The target was a DUF4286 family protein from Sphingomonadaceae.

Target sequence: MASYILVVPSNAKPGQDEEYNRWYDDTHLGDLLAIPGVTKGRRFNADPASPSPPEANYLAIYEIEAEDGAEVLAELGRRAQAGEMEISPTLDTASARMMLYKAR

Starting antibody Fv, numbered sequentially along VH and along VL: VH: QVQLVQSGAEVKKPGSSVKVSCKASGGSSNIKAASWVRQAPGQGLEWMGGINLFYGTINYAQKFQGRVTITADESTSTAYMELSSLRSEDTAVYYCARGIHDEISPGILDIWGQGTMVTVSS VL: DIQMTQSPSTLSASVGDRVTITCRASQSIKNLLAWYQQKPGKAPKLLIYKASTLQSGVPSRFSGSGSGTEFTLTISSLQPDDFATYYCQQSKDPPVTFGGGTKVEIK

Predicted complex (target, then binder):
């Protein structure tokens, strides 16, 4: 059993932040938390105090407990490809990244 | 506006290979995911496989397993499909396509390339 | 693999007719069904996804319904621009599979 974080920066499309945040908070976080191994999820805003510009205006961090984090990502990918997760049209998908880090 | 521009038509001999390219340009032009669909003359649509670099997945239709290789190069915004051991029934138009709400939802295909005719003749 | 059976394979209709095309899945695909329109020499165009959600820019005379294993595309009043071949497609489980197509011919 190993611990990971999944780091997901993204932006809303211009002028669509309210609907993007509503979808993320009300639907998308829950969809990620439903994946076996995902134990926590939390969102953050970019902060003007940051010494370097954050990669995006918004960040989600998920905590994962699994023997192999790649299996959790594979199930996430399957659900996304199937369209089982609602993806809001307000998401700027070009800005979105998904990065996995394993606890040292 | 995002466009998918494919490489030009090819004529191939049986037993050879073909590699078709698909370059995303305009708008949000990153290519993190792509699907490949072919259509033989007068026939229906046939999904060959897809790649999603955002989720780290590659899937192939069983019919093409072992003959098809799909790759993507994010730095050049280009996806590739290579089909080996060509035979006459591989004569078709080959399309690349991208998923709805662009490159992270690849199962539902809302942006299509213009198609690449591949002719396999003896 | 999930097999998609589409009917009819060909239909002829007049402008103004209500046209219905059916797609059946070999096992439940929930609502993960899309409809495409294709005209000769052109790439397919997405019409409907998630069984009933109309793609942006698609005329409201197109609608989709169904869930599980049975799905329907309806054109409420056929227009001259609607003669084409229509395909359904499931995305629930890899590999993605298409129906065999329905050619709509306008008299």
């Amino acid at each position: 059993m190993a611990s990971y974080i999944l780091v997901v920066p993204s932006n809303a499309k211009p002028g669509q932040d309210e609907e993007y945040n509503r979808w993320y908070d009300d639907t998308h976080l829950g969809d990620l938390l439903a994946i076996p191994g995902v134990t926590k999820g939390r969102r953050f805003n970019a902060d003007p105090a940051s010494p370097s510009p954050p990669e995006a205006n918004y960040l989600a961090i998920y905590e994962i407990e699994a023997e192999d984090g790649a299996e959790v990502l594979a199930e996430l990918g399957r659900r996304a490809q199937a369209g089982e997760m609602e993806i809001s049209p307000t998401l700027d998908t070009a800005s979105a990244r998904m990065m996995l880090y394993k606890a040292r | 506006q995002v466009q998918l521009v494919q490489s030009g038509a090819e004529v191939k001999k049986p037993g050879s290979s073909v590699k078709v390219s698909c370059k995303a340009s305009g708008g949000s032009s990153n290519i993190k995911a792509a699907s490949w669909v072919r259509q033989a003359p007068g026939q229906g649509l046939e999904w060959m496989g897809g790649i999603n670099l955002f989720y780290g997945t590659i899937n192939y239709a069983q019919k093409f397993q072992g003959r098809v290789t799909i790759t993507a190069d994010e730095s050049t915004s280009t996806a590739y499909m290579e089909l080996s051991s060509l035979r006459s029934e591989d004569t078709a138009v080959y399309y690349c396509a991208r998923g709805i709400h662009d490159e992270i939802s690849p199962g539902i295909l809302d942006i299509w390339g213009q198609g690449t005719m591949v002719t396999v003749s003896s | 693999d999930i097999q998609m059976t589409q009917s009819p394979s060909t239909l002829s209709a007049s402008v103004g007719d209500r046209v219905t095309i059916t797609c059946r899945a070999s096992q439940s695909i929930k609502n993960l069904l899309a409809w495409y329109q294709q005209k000769p020499g052109k790439a397919p165009k997405l019409l409907i996804y998630k069984a009933s959600t109309l793609q942006s820019g698609v005329p409201s005379r197109f609608s989709g319904s169904g869930s599980g294993t049975e799905f329907t595309l309806t054109i409420s009043s056929l227009q001259p621009d609607d003669f084409a071949t229509y395909y359904c497609q499931q995305s629930k489980d890899p590999p993605v599979t298409f129906g065999g197509g329905t050619k709509v011919e306008i008299k």

All structures and effects described here came from computational prediction, and none was measured.

## Variant 1

VH Ser28Ala in CDR-H1 was combined with VH Tyr55His in CDR-H2. Ser28 had no stable target contact, whereas Tyr55 lay against target Leu76, Gly77, Ala80 and Met98. Predicted affinity decreased sharply from that of the starting design, and the complex could not be placed reliably. The smaller, more polar histidine may have covered this nonpolar patch poorly.

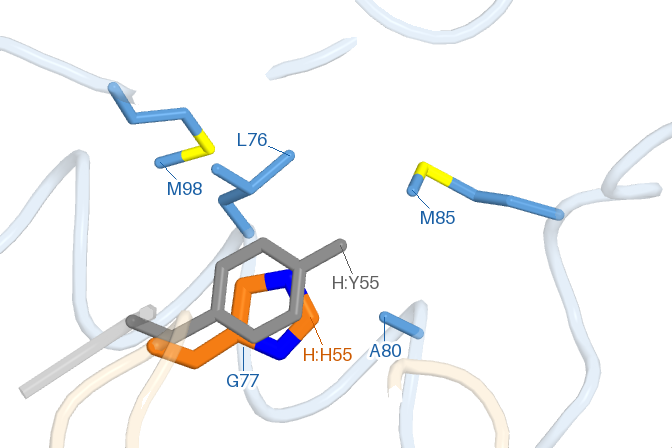
VH Tyr55His beside target Leu76, Gly77, Ala80 and Met98, with the old side chain gray, the new one orange and target residues blue. Throughout, dashed lines are the polar contacts of just the one model drawn; the text goes by what most predictions agree on, which may be fewer bonds.

## Variant 2

This variant paired VH Ser28Gly with VH Asp102Asn in CDR-H3, where the aspartate rested on target Thr93. Predicted affinity decreased, and the binding geometry became uncertain. Asparagine preserves aspartate's shape but removes its charge, while glycine loosens the backbone, so either could have unsettled a loop.

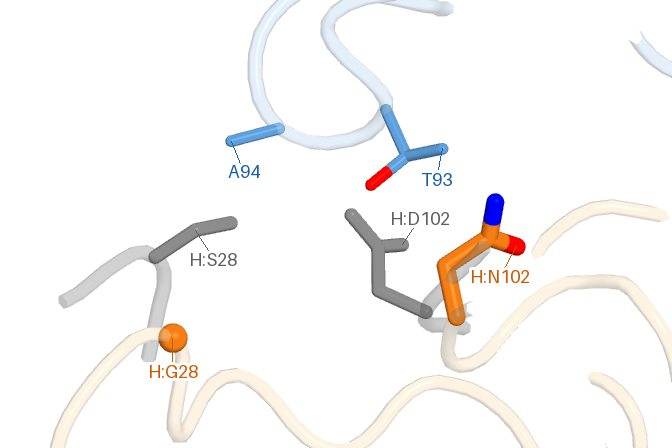
VH Asp102Asn and Ser28Gly, shown with target Thr93 and Ala94.

## Variant 3

The mutations were VH Lys32Arg in CDR-H1 and VH Ser105Asn in CDR-H3. Lys32 donated a hydrogen bond to the backbone of target Ala96, and Ser105 grazed target Ile87. Predicted affinity was essentially unchanged, and the starting design remained the running best. Arg32 bonded to the backbone of target Thr93, Ala94 and Ala96, while Asn105 brushed target Gln81. The arginine also lay near target Arg97, and repulsion may have offset the added bonds.

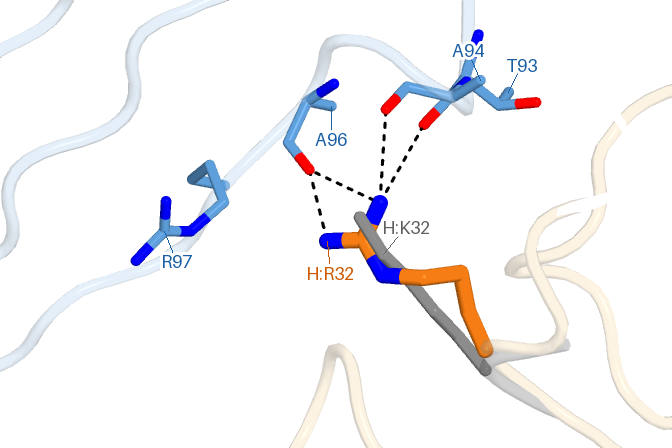
VH Lys32Arg with target Thr93, Ala94, Ala96 and Arg97.

## Variant 4

VH Lys32Arg, again replacing the lysine bonded to target Ala96, was combined with VH Ile100Asn at a CDR-H3 position without lasting target contact. Predicted affinity increased, and both mutations entered the running best. Arg32 bonded to the backbone of target Thr93 and Ala96, still close to Arg97, and VH Tyr55 gained contact with target Gln81. Arginine's branched tip suits adjacent carbonyls, but it had brought no net gain in variant 3. Asn100 stayed off the target and may have helped indirectly, by shaping its loop.

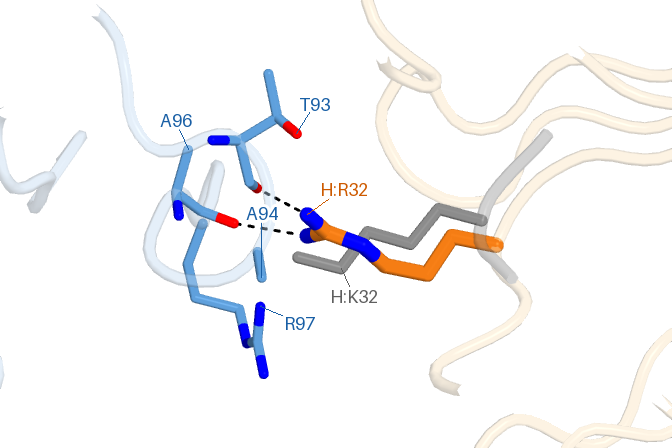
VH Lys32Arg near target Thr93, Ala94, Ala96 and Arg97.

## Variant 5

VH Tyr55Trp and Ser105Asp were introduced with VL Lys92Ser in CDR-L3. Tyr55 covered target Leu76, Gly77, Ala80, Gln81 and Met98, and Ser105 lightly met target Ala80, Gln81 and Ile87. Lys92 formed a salt bridge with target Glu84, although it also approached target Arg78. A large decrease in predicted affinity followed, with no dependable model of the complex. Tryptophan may have fitted the tyrosine site poorly, but the removed salt bridge and added negative charge were also possible causes.

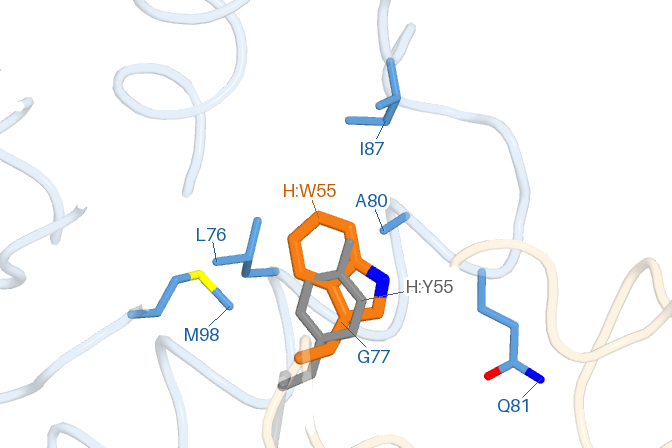
VH Tyr55Trp with target Leu76, Gly77, Ala80, Gln81, Ile87 and Met98.

## Variant 6

VH Tyr55Phe removed the hydroxyl from the ring lying on the target's Leu76 and Met98 patch. VL Leu32Pro replaced a CDR-L1 side chain that contacted target Ala82 and Gly83. Predicted affinity decreased steeply, and the antibody's position was unresolved. Proline could have distorted CDR-L1 and shortened its reach, so the hydroxyl's contribution could not be judged separately.

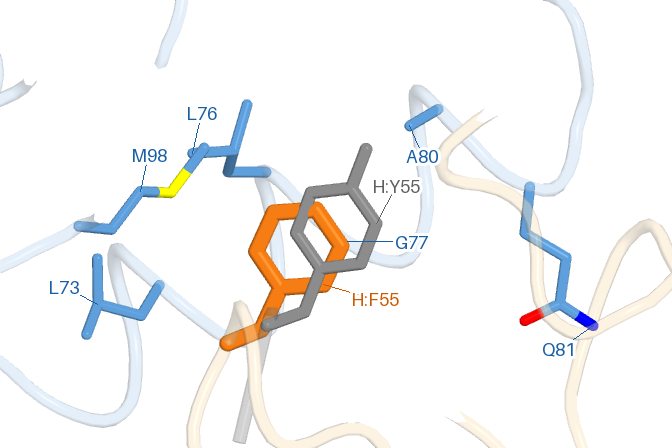
VH Tyr55Phe with target Leu73, Leu76, Gly77, Ala80, Gln81 and Met98.

## Variant 7

VH Phe54Leu in CDR-H2 accompanied VH Ile104Thr in CDR-H3. Phe54 lay across the target loop at Ala96, Arg97 and Met98, and Ile104 touched target Thr93. The variant showed a large decrease in predicted affinity and had no well-defined binding mode. Both replacements offered less nonpolar surface, and leucine probably could not reproduce the flat face of the ring.

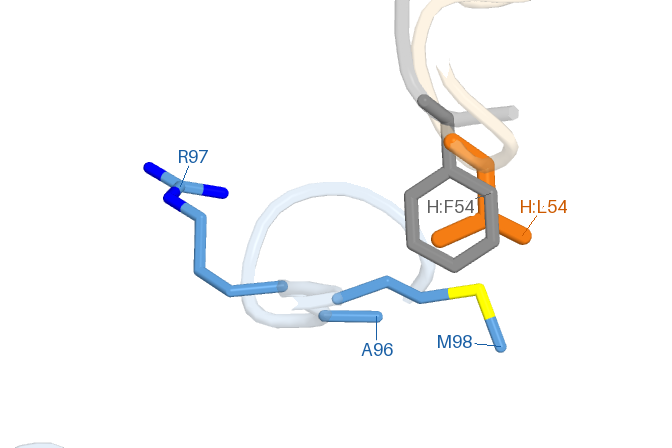
VH Phe54Leu beside target Ala96, Arg97 and Met98.

## Variant 8

VH Phe54Trp enlarged the ring on target Ala96, Arg97 and Met98, while VL Lys92Leu replaced the lysine paired with target Glu84 and close to Arg78. Predicted affinity decreased. Trp54 kept the same three partners, and the backbone of Leu92 hydrogen-bonded to target Arg78. However, the salt bridge was gone, as was the bond from VH Arg32 to target Thr93. These losses plausibly outweighed the new bond and the relief of charge repulsion.

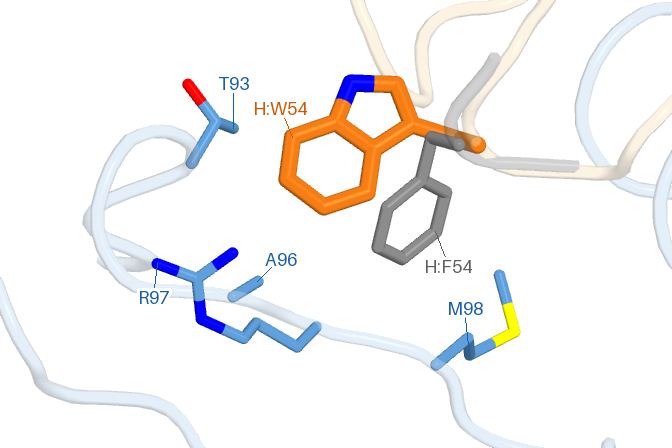
VH Phe54Trp with target Thr93, Ala96, Arg97 and Met98.

## Variant 9

VH Arg32Gln was tested with VL Leu32Met. The arginine bonded to the backbone of target Thr93 and Ala96, and the leucine sat against target Ala82 and Gly83. Predicted affinity decreased greatly, leaving no trustworthy arrangement of the partners. Glutamine would avoid repelling target Arg97, but may have been too short to bridge the two backbone sites. The flexible methionine may also have packed less firmly.

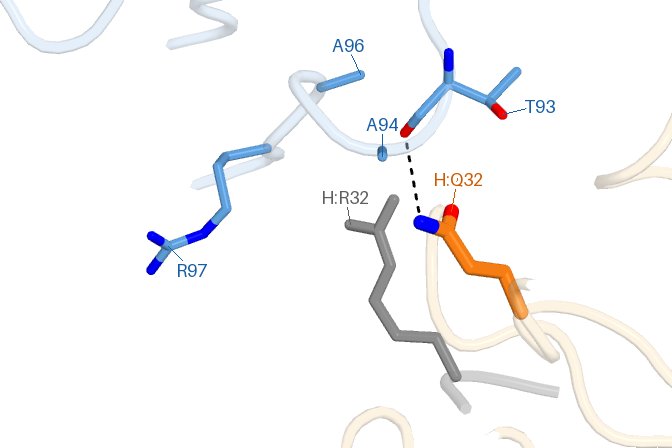
VH Arg32Gln with target Thr93, Ala94, Ala96 and Arg97.

## Variant 10

VH Ile104Ser and VL Leu32Asn changed the residues contacting target Thr93 and target Ala82 and Gly83, respectively. The decrease in predicted affinity was large, and the model did not settle on a reliable complex. Exchanging two hydrophobic side chains for polar ones probably weakened packing at both sites, although their shares were unknown.

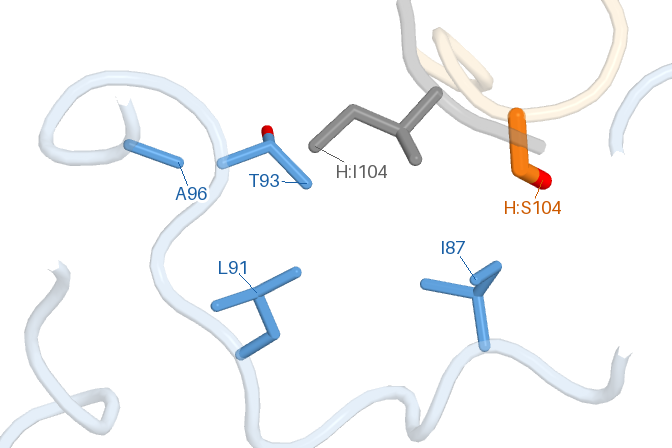
VH Ile104Ser with target Ile87, Leu91, Thr93 and Ala96.

## Variant 11

VH Asn30Ser in CDR-H1 was combined with VH His101Glu and Glu103Asp in CDR-H3. Only His101 reached the target, with a marginal contact at Thr93. Predicted affinity increased, and all three mutations were carried forward in the new running best. None of the new residues made a persistent target contact, so direct interactions did not explain the gain. A change in loop shape or overall charge was possible.

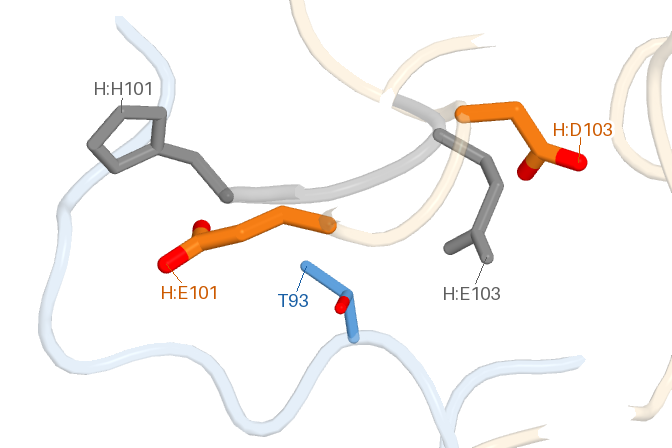
VH His101Glu and Glu103Asp, shown with target Thr93.

## Variant 12

VH Tyr55Phe was paired with VH Asp102Tyr. Tyr55 contacted target Leu76, Gly77, Ala80 and Met98, and Asp102 abutted target Thr93. Predicted affinity decreased markedly, and no credible binding orientation emerged. Both Phe55 variants had now fared poorly, as had both replacements of Asp102. This was consistent with roles for the tyrosine hydroxyl and the aspartate's charge, but isolated neither.

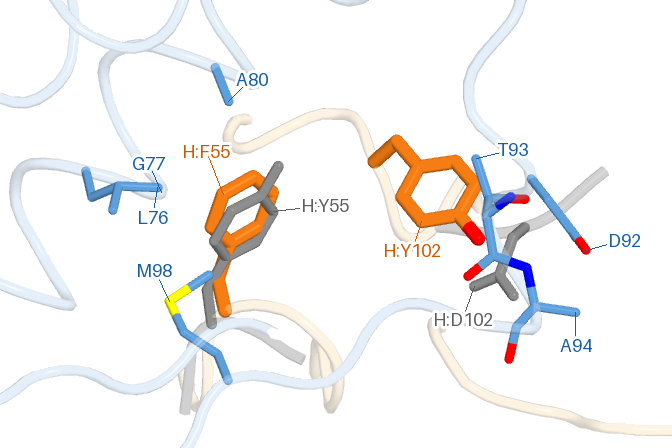
VH Tyr55Phe and Asp102Tyr, laid onto the earlier design's pose, with target Leu76, Gly77, Ala80, Asp92, Thr93, Ala94 and Met98.

## Variant 13

VH Arg32Leu, Thr57Val and Pro106Tyr altered all three heavy-chain loops. Arg32 bonded to the backbone of target Thr93 and Ala96, Thr57 touched target Ala74, and Pro106 lay on target Gln81. Predicted affinity again decreased sharply, with the complex poorly determined. Leucine's side chain cannot donate hydrogen bonds, which offered one explanation. The missing threonine hydroxyl or the bulk of Tyr106 could also have contributed.

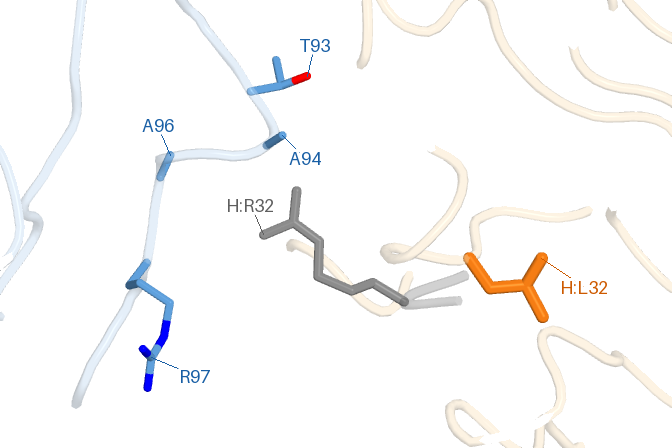
VH Arg32Leu with target Thr93, Ala94, Ala96 and Arg97.

## Variant 14

VH Phe54Gln replaced the ring on target Ala96, Arg97 and Met98, and VH Ile104Leu changed the side chain then contacting target Ile87 and Thr93. There was a large decrease in predicted affinity, and the docking was unreliable. As in variant 7, losing the aromatic ring was a likely cause. Position 104 had changed in both variants, however, and even leucine's different branching might have mattered.

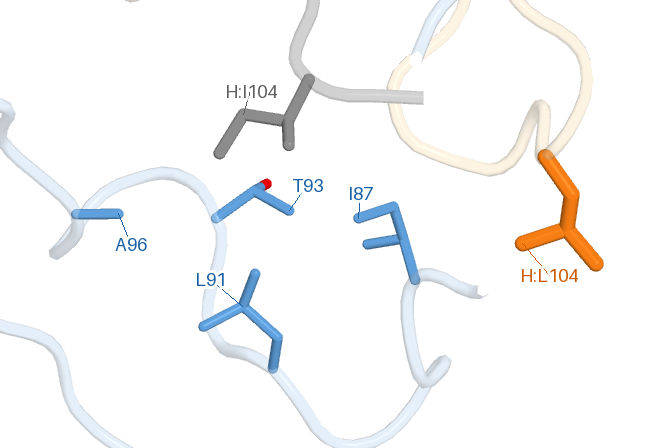
VH Ile104Leu, laid onto the earlier design's pose, with target Ile87, Leu91, Thr93 and Ala96.

## Variant 15

VH Ser105Asn and Pro106Glu changed neighboring CDR-H3 residues. Ser105 skimmed target Ile87, and Pro106 rested against target Gln81. Predicted affinity increased, and both mutations were retained. Asn105 lightly touched target Gln81, and the backbone of Glu106 hydrogen-bonded to it, while VH Ile104 lost contact with target Ile87. Replacing proline frees a backbone amide and lets the loop shift, which may have enabled this bond. Tyr106 would also have freed the amide in variant 13, but came with other mutations, so a specific need for glutamate remained unclear.

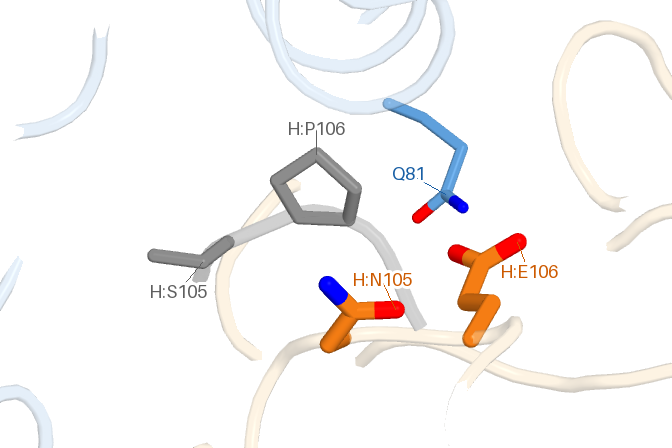
VH Pro106Glu and Ser105Asn with target Gln81, showing the old binder laid onto the new pose.

## Final design and target preferences

Variant 15 was the best overall, with a confidently modelled interface and a large increase in predicted affinity over the start. It carried VH Asn30Ser, Lys32Arg, Ile100Asn, His101Glu, Glu103Asp, Ser105Asn and Pro106Glu, with VL unchanged.

Final sequence: VH: QVQLVQSGAEVKKPGSSVKVSCKASGGSSSIRAASWVRQAPGQGLEWMGGINLFYGTINYAQKFQGRVTITADESTSTAYMELSSLRSEDTAVYYCARGNEDDINEGILDIWGQGTMVTVSS VL: DIQMTQSPSTLSASVGDRVTITCRASQSIKNLLAWYQQKPGKAPKLLIYKASTLQSGVPSRFSGSGSGTEFTLTISSLQPDDFATYYCQQSKDPPVTFGGGTKVEIK

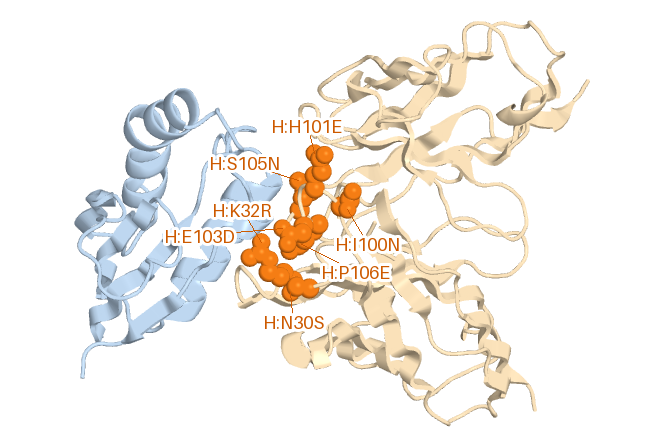
The whole final complex, with the target pale blue, the binder pale orange and side chains differing from the start as orange spheres.

The predictions favored two aromatic contacts from CDR-H2: phenylalanine at VH 54 on target Ala96, Arg97 and Met98, and tyrosine at VH 55 on target Leu76, Gly77 and Met98. Beside them, VH Thr57 met target Ala74. VH 32 was best served by a long hydrogen-bond donor, with arginine reaching the backbone of target Thr93 and Ala96 despite nearby Arg97.

In CDR-H3, the predictions favored polar and acidic residues. In the final model, VH Asp103 and the backbone of Glu101 bonded to target Thr93, while the backbones of VH Glu106 and VL Ser91 bonded to target Gln81. Target Ala82 was covered by VL Leu32 and Lys92, favoring side chains with nonpolar length there.

Because mutations were always combined, these preferences remained inferences. The predictions argued against replacing either aromatic residue, even with another ring, or placing a shorter, neutral side chain at VH 32. They also favored leaving VH Asp102 and Ile104 and VL Leu32 and Lys92 in place, since every variant that changed one of them decreased predicted affinity.